# Side-chain requirements of a nanobody directed at an archaeal PPC domain

The target was a PPC domain-containing protein from Archaea. The site lay mostly on its strands, where aromatic and aliphatic side chains mixed with charged ones, and extended to a neighbouring helix and loop.

Target sequence: MTAAELDLGRNFVIRAEHDSDIIQYIIKFAEDNEIEIGTFMAIGALKNAKLGFYNQKEHEYQEMEIASPHEIASCLGNISLKDKKPFVHAHAVLADESGETRAGHLIGGTVFAAEIHLRELKGPKLERKHDDVTDLSLWKME

Starting nanobody sequence: QVQLQESGGGLVQAGGSLRLSCAASGSTLTFPSMGWYRQAPGKQREFVAISRGELIYYAGSVKGRFTISRDNAKNTVYLQMNSLEPEDTAVYYCNVGFGLREYWGQGTQVTVSA

A model of the two together, with the target as the first chain:
């Protein structure tokens, strides 16, 4: 188990494009701005979304379709590399019109409005590799 | 439970074409990430092409010659390989991903003769 010390890079405030997929938008933004490592948070609203839950015993995801408008009560994520390309890992808490929430791994979602703060980090590359214990693609630390 | 079935490999002359396909079964998931890797004898497995939602990536060595496409209704990803060269000889592996979990096929042999 290891950690990496990184330096601060650029900071961005981003208004995601209406009707874009929030995950694909962040990936594209990272590519266009050559961001290899970062953290971000987002708030706003999605027209729809898909969440994942990882079954820790079976090592398989279960998905949940969110077929109606939801508020992004929180969305936290990071950017790293997989196969030398930007990879986004994000979780979200989404609230419906009654305030009932659903949460999990944010697979994607259609943006109604989303405001994102992204902090770039600088340092040694942070690659995701297969982890035998979890079967997940996790940060490969030196 | 996820099972990947690759097909379309074989022997072809340099300059020829092959079309690989890979169908995912044993799951109700729609995989946002579907793609192809390859491994030549004595070399490490390398990235070839991947579709992550609407974003498509190619390795530099195949860009312009290979085309990835997908059919989400059939949970199937394709690789059209044109202008094949002997250096493309490898076992080609299908890869699909959902969240941080990914799955690999058993591979299909592609051999390009001079």
């Amino acid at each position: 188990m290891t950690a990496a010390e990184l330096d601060l890079g650029r900071n961005f405030v981003i208004r995601a494009e209406h009707d874009s997929d929030i995950i694909q938008y962040i990936i594209k933004f990272a590519e266009d701005n050559e961001i290899e490592i970062g953290t971000f948070m987002a708030i706003g609203a999605l027209k729809n979304a898909k969440l994942g839950f990882y079954n820790q015993k079976e090592h398989e995801y279960q998905e949940m379709e969110i077929a109606s408008p939801h508020e992004i009560a929180s969305c936290l994520g990071n950017i790293s590399l997989k196969d030398k390309k930007p990879f986004v890992h994000a979780h979200a808490v989404l609230a419906d019109e009654s305030g009932e929430t659903r949460a999990g791994h944010l697979i994607g979602g259609t943006v109604f409005a989303a405001e994102i703060h992204l902090r770039e980090l600088k340092g040694p590359k942070l690659e995701r590799k297969h982890d035998d214990v979890t079967d997940l693609s996790l940060w490969k630390m030196e | 439970q996820v099972q990947l079935q690759e097909s379309g490999g074989g022997l072809v002359q340099a300059g020829g074409s092959l079309r690989l396909s890979c169908a995912a079964s044993g799951s109700t998931l729609t995989f946002p990430s579907m793609g192809w890797y390859r491994q030549a004898p004595g070399k490490q497995r390398e990235f070839v092409a991947i579709s992550r939602g609407e974003l498509i990536y190619y390795a530099g060595s195949v860009k312009g010659r290979f085309t990835i496409s997908r059919d989400n209704a059939k949970n199937t990803v394709y690789l059209q390989m044109n202008s094949l060269e002997p250096e493309d000889t490898a076992v080609y592996y299908c890869n699909v991903g959902f969240g941080l979990r990914e799955y690999w096929g058993q591979g299909t042999q592609v051999t390009v003769s001079a």

All structures were modelled, and whether a mutation strengthened, weakened or maintained binding was decided by computation rather than measurement. Residues were numbered sequentially along each chain, not by an antibody scheme. Mutations were made only in the binder, and each variant was compared with the parent sequence, the best design up to that point.

## T30L + E102G

The binder's T30, in CDR1, grazed target K50 and E63, while E102, in CDR3, formed a salt bridge with target K82. The model predicted impaired binding. L30 only brushed K50, and G102 had no side chain to pair with K82. The lost bridge or the more flexible loop may have contributed.

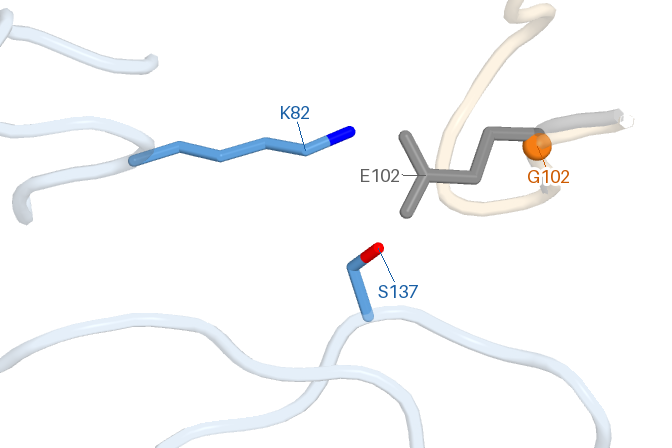
E102G beside target K82 and S137, with the old side chain in gray, the new in orange and target residues in blue. The close-ups each come from a single predicted structure, whose polar contacts are dashed; the description keeps to bonds found in a majority of the models.

## P32T + E102Q

P32, in CDR1, lightly touched target I107, and E102 was paired with target K82. One would have expected this variant to bind about as tightly as the parent sequence. T32 made no steady contact, whereas Q102 packed against K82 and CDR1 gained hydrogen bonds to target K50 and E63. The salt bridge thus appeared replaceable.

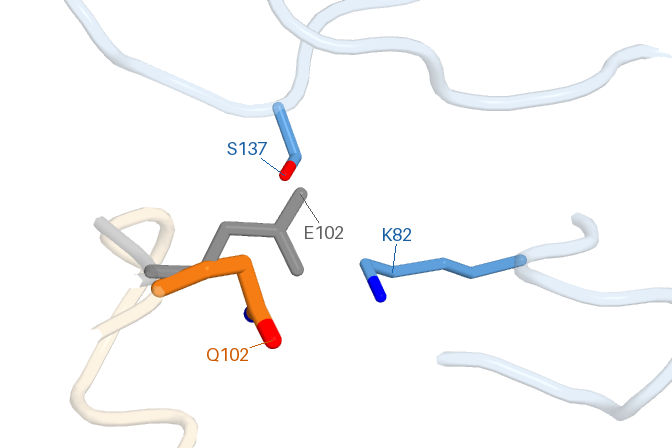
E102Q beside target K82 and S137.

## R52N + R101M

In CDR2, R52 hydrogen-bonded to the backbone of target P86, close to the like charge of K82. In CDR3, R101 lay against target Y54, Y61 and D135 and bonded to the H59 backbone. The predicted effect on binding was neutral. N52 bonded to target Q24, and M101 kept the packing and added L136, suggesting that a long, uncharged chain could do much of this arginine's work.

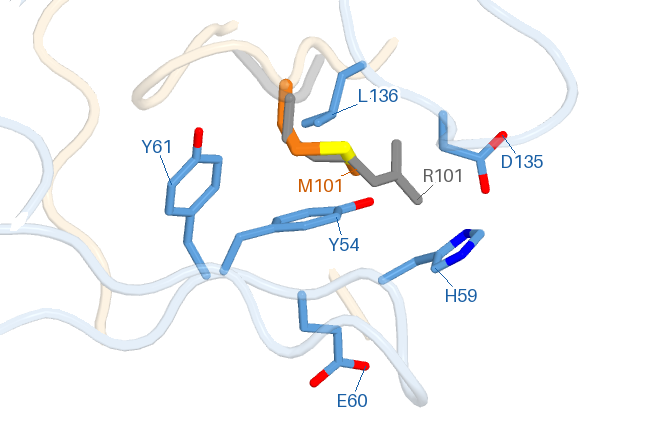
R101M with target Y54, H59, E60, Y61, D135 and L136.

## L55I + F98Y

L55, in CDR2, rested on helical Q24 and I27 of the target, and F98, in CDR3, on its K50, Y61, E63 and I107. The variant showed better predicted binding and became the parent sequence. I55 packed against I27 and K28. Y98 retained the contacts with Y61, E63 and I107 and added a hydrogen bond to E63. A hydroxyl-bearing ring plausibly suited this partly acidic patch, although the gain could not be assigned to either mutation alone.

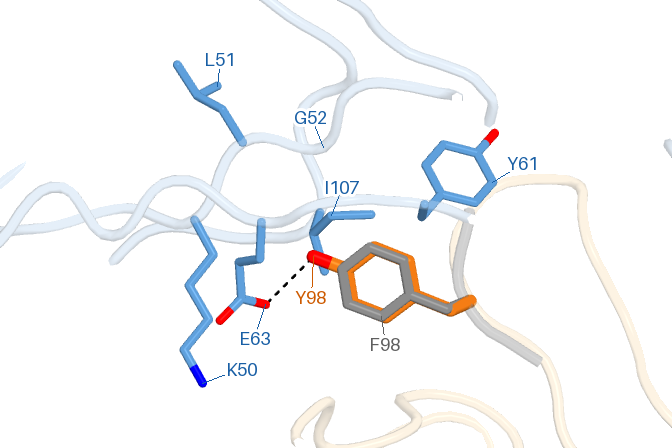
F98Y with target K50, L51, G52, Y61, E63 and I107.

## Y98S + G99Y

Y98 covered target Y61, E63 and I107, while the adjacent G99 skimmed target Y61, F87, H105 and I107. The pair was predicted to make the binder bind far worse. S98 scarcely reached Y61, and Y99 took over the former ring's contacts, including the bond to E63. These contacts did not explain so large a decline, but the loop may have needed glycine's small size or flexibility.

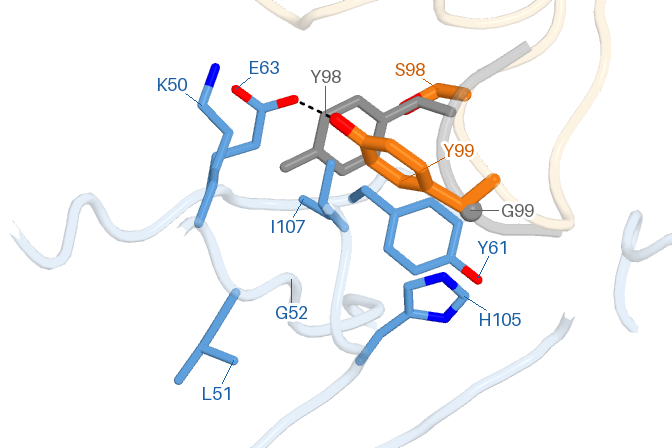
G99Y + Y98S with target K50, L51, G52, Y61, E63, H105 and I107.

## I50V + E54T

In CDR2, I50 grazed target D83, and the backbone of E54 bonded to target Q24. The mutations were expected to leave binding essentially as it was. V50 had no steady contact, and T54 preserved the bond, which did not require a particular side chain.

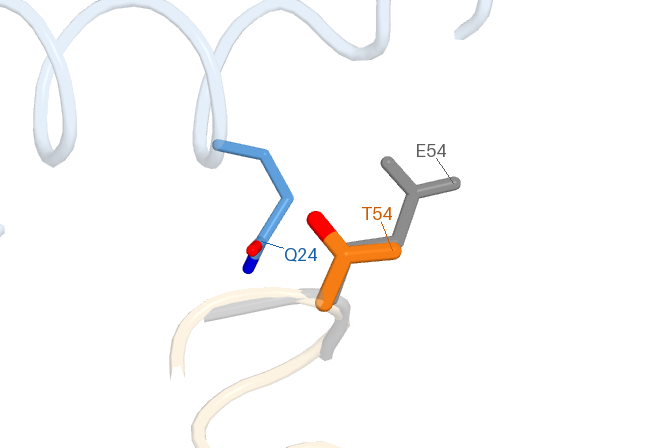
E54T beside target Q24.

## S33D + Y57F

S33, in CDR1, had no steady partner, while Y57, in CDR2, packed against target E31 and K85 and hydrogen-bonded to E31. Modelling indicated improved binding, and both mutations were carried forward. D33 only brushed target F87. F57 gave up the hydrogen bond but extended its packing to I27 and P86. Nonpolar burial may have outweighed the lost bond, though a contribution from D33 could not be excluded.

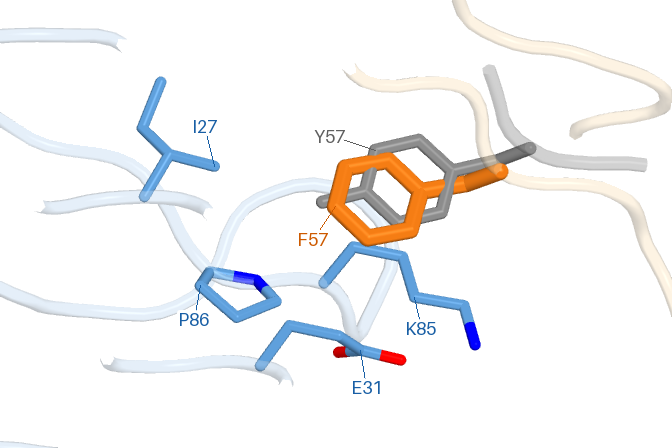
Y57F with target I27, E31, K85 and P86.

## L29I + R52M

L29, in CDR1, lay against target E63. R52 now bonded to the backbone of target K82, K85 and P86 and packed against F87. One would have expected binding on a par with the parent sequence. I29 kept its contact, but M52 made only glancing ones. The arginine's bonds may have been partly offset by repulsion from K82, making their loss tolerable.

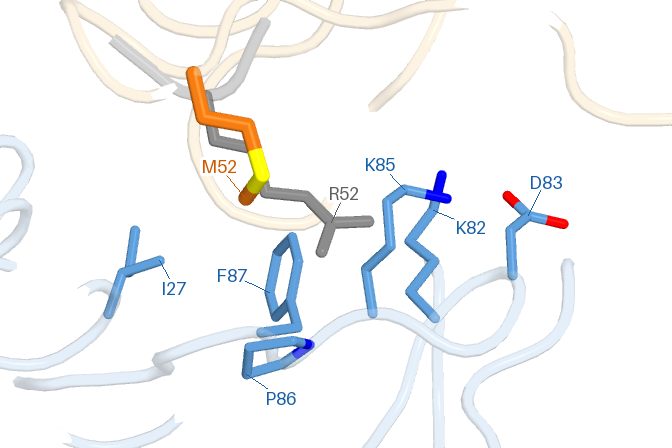
R52M with target I27, K82, D83, K85, P86 and F87.

## I55V + L100F

I55 contacted target I27 and K28. L100, in CDR3, sat among target F87, H89, H105 and L136, with its backbone bonded to Y61 and S137. The computed effect on binding was negative. V55 exchanged K28 for Q24, while F100 kept the leucine's contacts and also reached R128. Poorer packing by valine or crowding by phenylalanine was possible, but the contacts gave no clear cause.

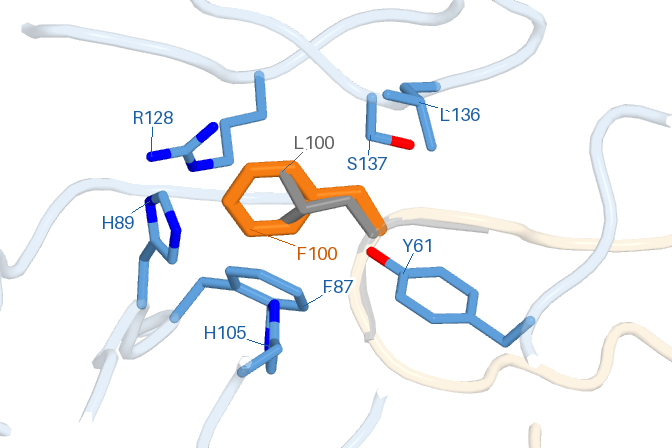
L100F with target Y61, F87, H89, H105, R128, L136 and S137.

## L29M + E54G

L29 packed against target E63, and the E54 backbone bonded to target Q24. This variant showed better binding in the model and replaced the parent sequence. M29 reached target Y61 as well as E63. G54 only grazed Q24, whose hydrogen bond passed to the backbone of binder G53. Methionine's reach, glycine's conformational freedom or both could have helped.

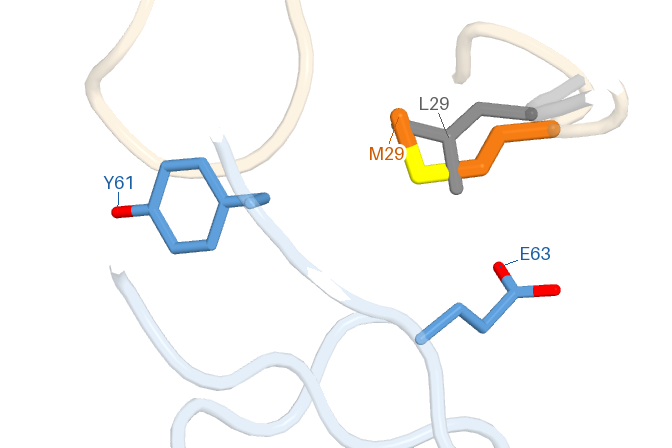
L29M beside target Y61 and E63.

## F57K + Y98W

F57 lay among target I27, E31, K85 and P86, and Y98 against target Y61, E63 and I107. Together the mutations were predicted to make binding much worse. K57 formed a salt bridge with E31 but lost the ring's packing. W98 kept the tyrosine's contacts and added target G52. The salt bridge was probably a poor substitute for nonpolar contact, although tryptophan's bulk may also have mattered.

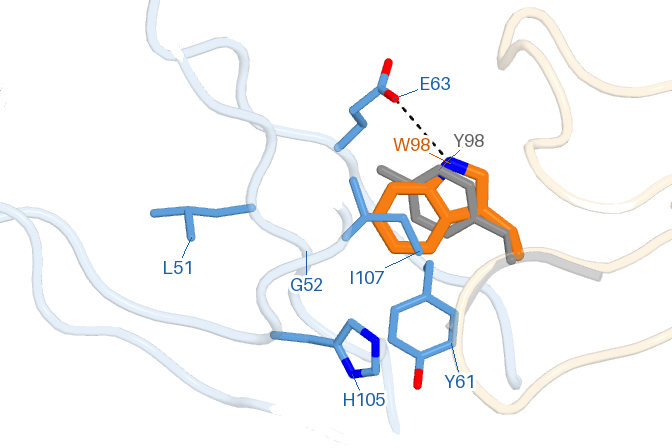
Y98W with target L51, G52, Y61, E63, H105 and I107.

## Y98P + Y103F

Both CDR3 tyrosines hydrogen-bonded to target glutamates, Y98 to E63 and Y103 to E60. Replacing them was expected to weaken binding. P98 barely reached target Y61, and F103 had no steady contact. Since Y103 had also lost its contacts in the neutral R52N + R101M variant, position 98 seemed the likelier cause.

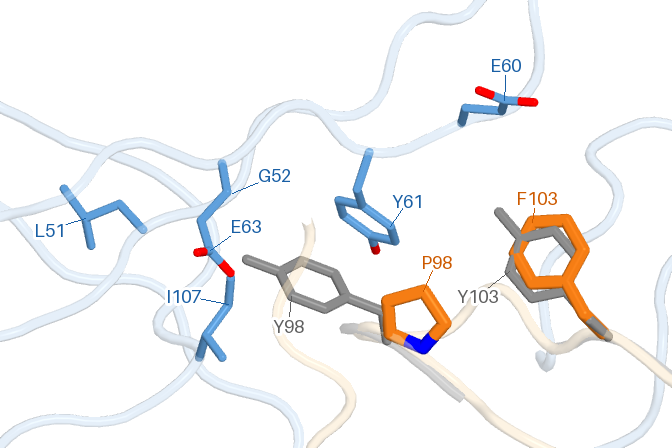
Y98P + Y103F with target L51, G52, E60, Y61, E63 and I107.

## Y98D + L100A

Y98 spanned target Y61, E63 and I107, and L100 occupied the pocket lined by target F87, H89, H105 and L136. The model predicted severely impaired binding. D98 placed a negative charge near E63, while A100 kept contact with L136 and S137 but no longer reached F87 or the histidines. Repulsion and an underfilled pocket probably compounded each other.

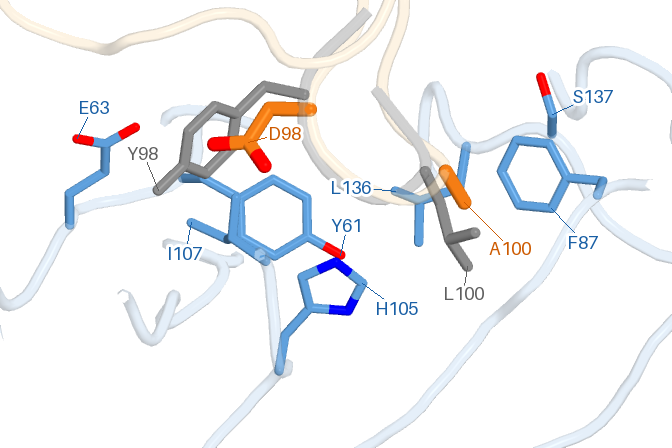
L100A + Y98D with target Y61, E63, F87, H105, I107, L136 and S137.

## F57E + Y98V

F57 packed against target I27, E31, K85 and P86, and Y98 bonded to target E63. One would have expected this variant to bind far more weakly than the parent sequence. E57 paired with K85 but sat near the like-charged E31, and V98 touched Y61 and I107 without reaching E63. With oppositely charged neighbours and nonpolar surface around it, position 57 seemed ill suited to either charge.

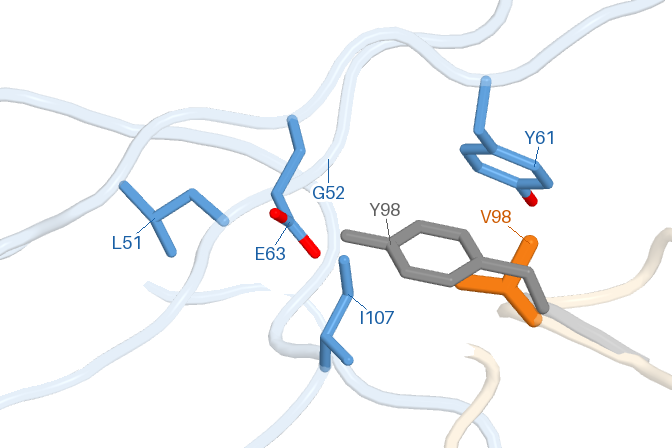
Y98V with target L51, G52, Y61, E63 and I107.

## R52E + F57Y

R52 bonded to the backbone of target K82, K85 and P86, while F57 packed nearby, reaching target I27 and P86. The predicted effect was strongly negative. E52 made only faint contacts and no salt bridge, and Y57 regained its bond to E31 at the expense of I27 and P86. Neutral residues had been tolerated at position 52, so a carboxylate near backbone carbonyls, together with the reduced packing, was a plausible explanation.

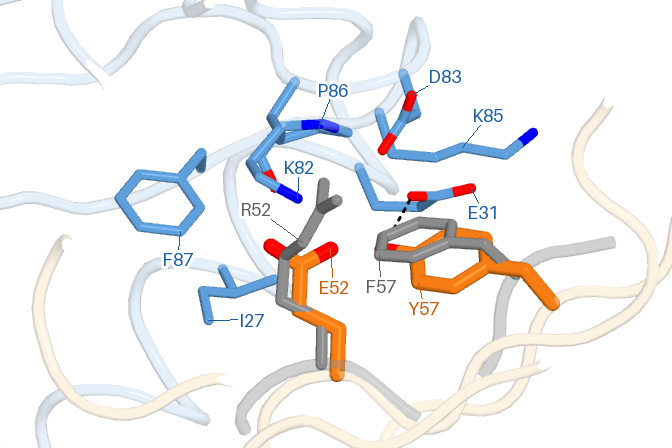
R52E + F57Y with target I27, E31, K82, D83, K85, P86 and F87.

## Y98K + R101I

Y98 bonded to target E63. R101 lay along target Y54, Y61 and D135, bonded to the H59 backbone and by now formed a salt bridge with E60. The variant showed poorer predicted binding. K98 kept the tyrosine's packing partners and formed a salt bridge with E63, whereas I101 retained only Y54 and Y61. Given that methionine had been tolerated, isoleucine may have been too short or branched, and lysine may have imitated the ring imperfectly.

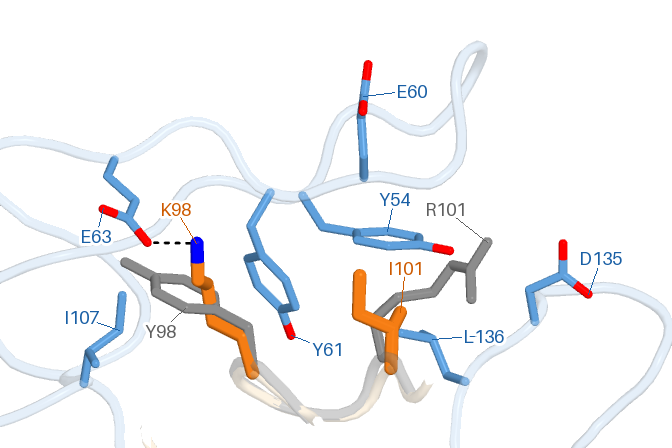
R101I + Y98K with target Y54, E60, Y61, E63, I107, D135 and L136.

## G54K + E102D

G54 grazed target Q24, and E102 was paired with target K82. These mutations were predicted to make the binder bind worse. D102 kept the salt bridge, and the bond to Q24 moved from binder G53 to the K54 backbone. The contacts changed too little to explain the result.

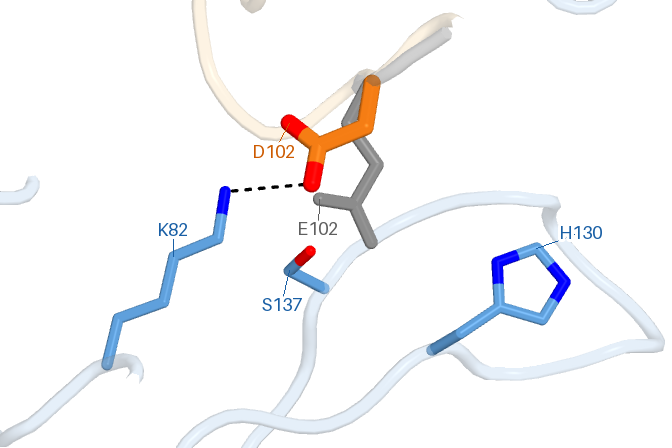
E102D with target K82, H130 and S137.

## R52Y + G99A

R52 engaged the target backbone around K82 and P86, and G99 lay lightly over target Y61, F87, H105 and I107. The pair was expected to weaken binding greatly. Y52 packed against target I27 and F87 and bonded to the V88 backbone, while A99 pressed against Y61 and H105. The binder's F57 lost contact with I27, suggesting competition between the rings, and even a methyl group may have been too much at position 99.

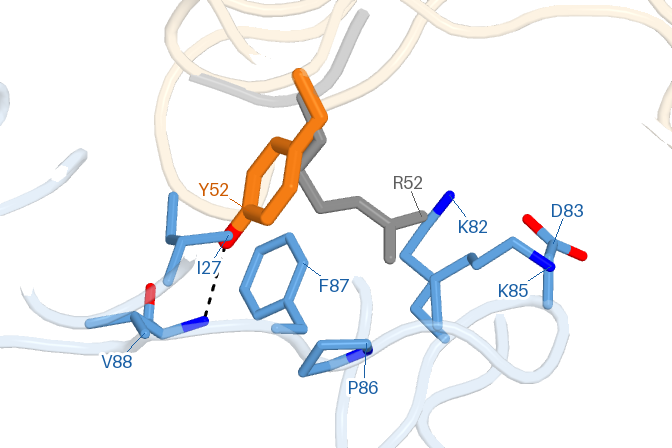
R52Y with target I27, K82, D83, K85, P86, F87 and V88.

## The resulting design

The best design was the one reached with L29M + E54G, carrying L29M + S33D + E54G + L55I + Y57F + F98Y in all. It was predicted to bind far better than the starting nanobody, with a confidently modelled interface.

Final sequence: QVQLQESGGGLVQAGGSLRLSCAASGSTMTFPDMGWYRQAPGKQREFVAISRGGIIFYAGSVKGRFTISRDNAKNTVYLQMNSLEPEDTAVYYCNVGYGLREYWGQGTQVTVSA

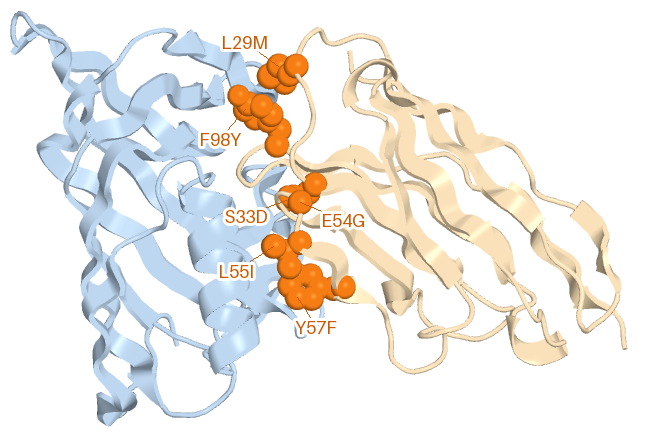
The final complex, with the target in pale blue, the binder in pale orange and side chains differing from the start as orange spheres.

## What the predictions favored

Because mutations came in pairs, preferences at single positions remained inferences. In CDR3, the predictions favored tyrosine at 98, packed against target Y61 and I107 and bonded to E63, followed by glycine at 99. Leucine at 100 suited the pocket formed by target F87, H89, H105 and L136, and a long side chain such as arginine or methionine at 101 suited target Y54 and Y61.

In CDR2, they favored phenylalanine at 57 between the target's helix and its K85 and P86, isoleucine at 55 against the helix, and glycine at 54. Methionine at 29 in CDR1 added contact with target Y61. Binder position 52 accepted arginine, asparagine or methionine, and 102 accepted glutamate or glutamine.

The predictions argued against charge at 57, glutamate or tyrosine at 52, any replacement tried for Y98 or G99, and alanine or phenylalanine at 100. Variants that traded a well-packed ring for a salt bridge consistently fared worse in the models.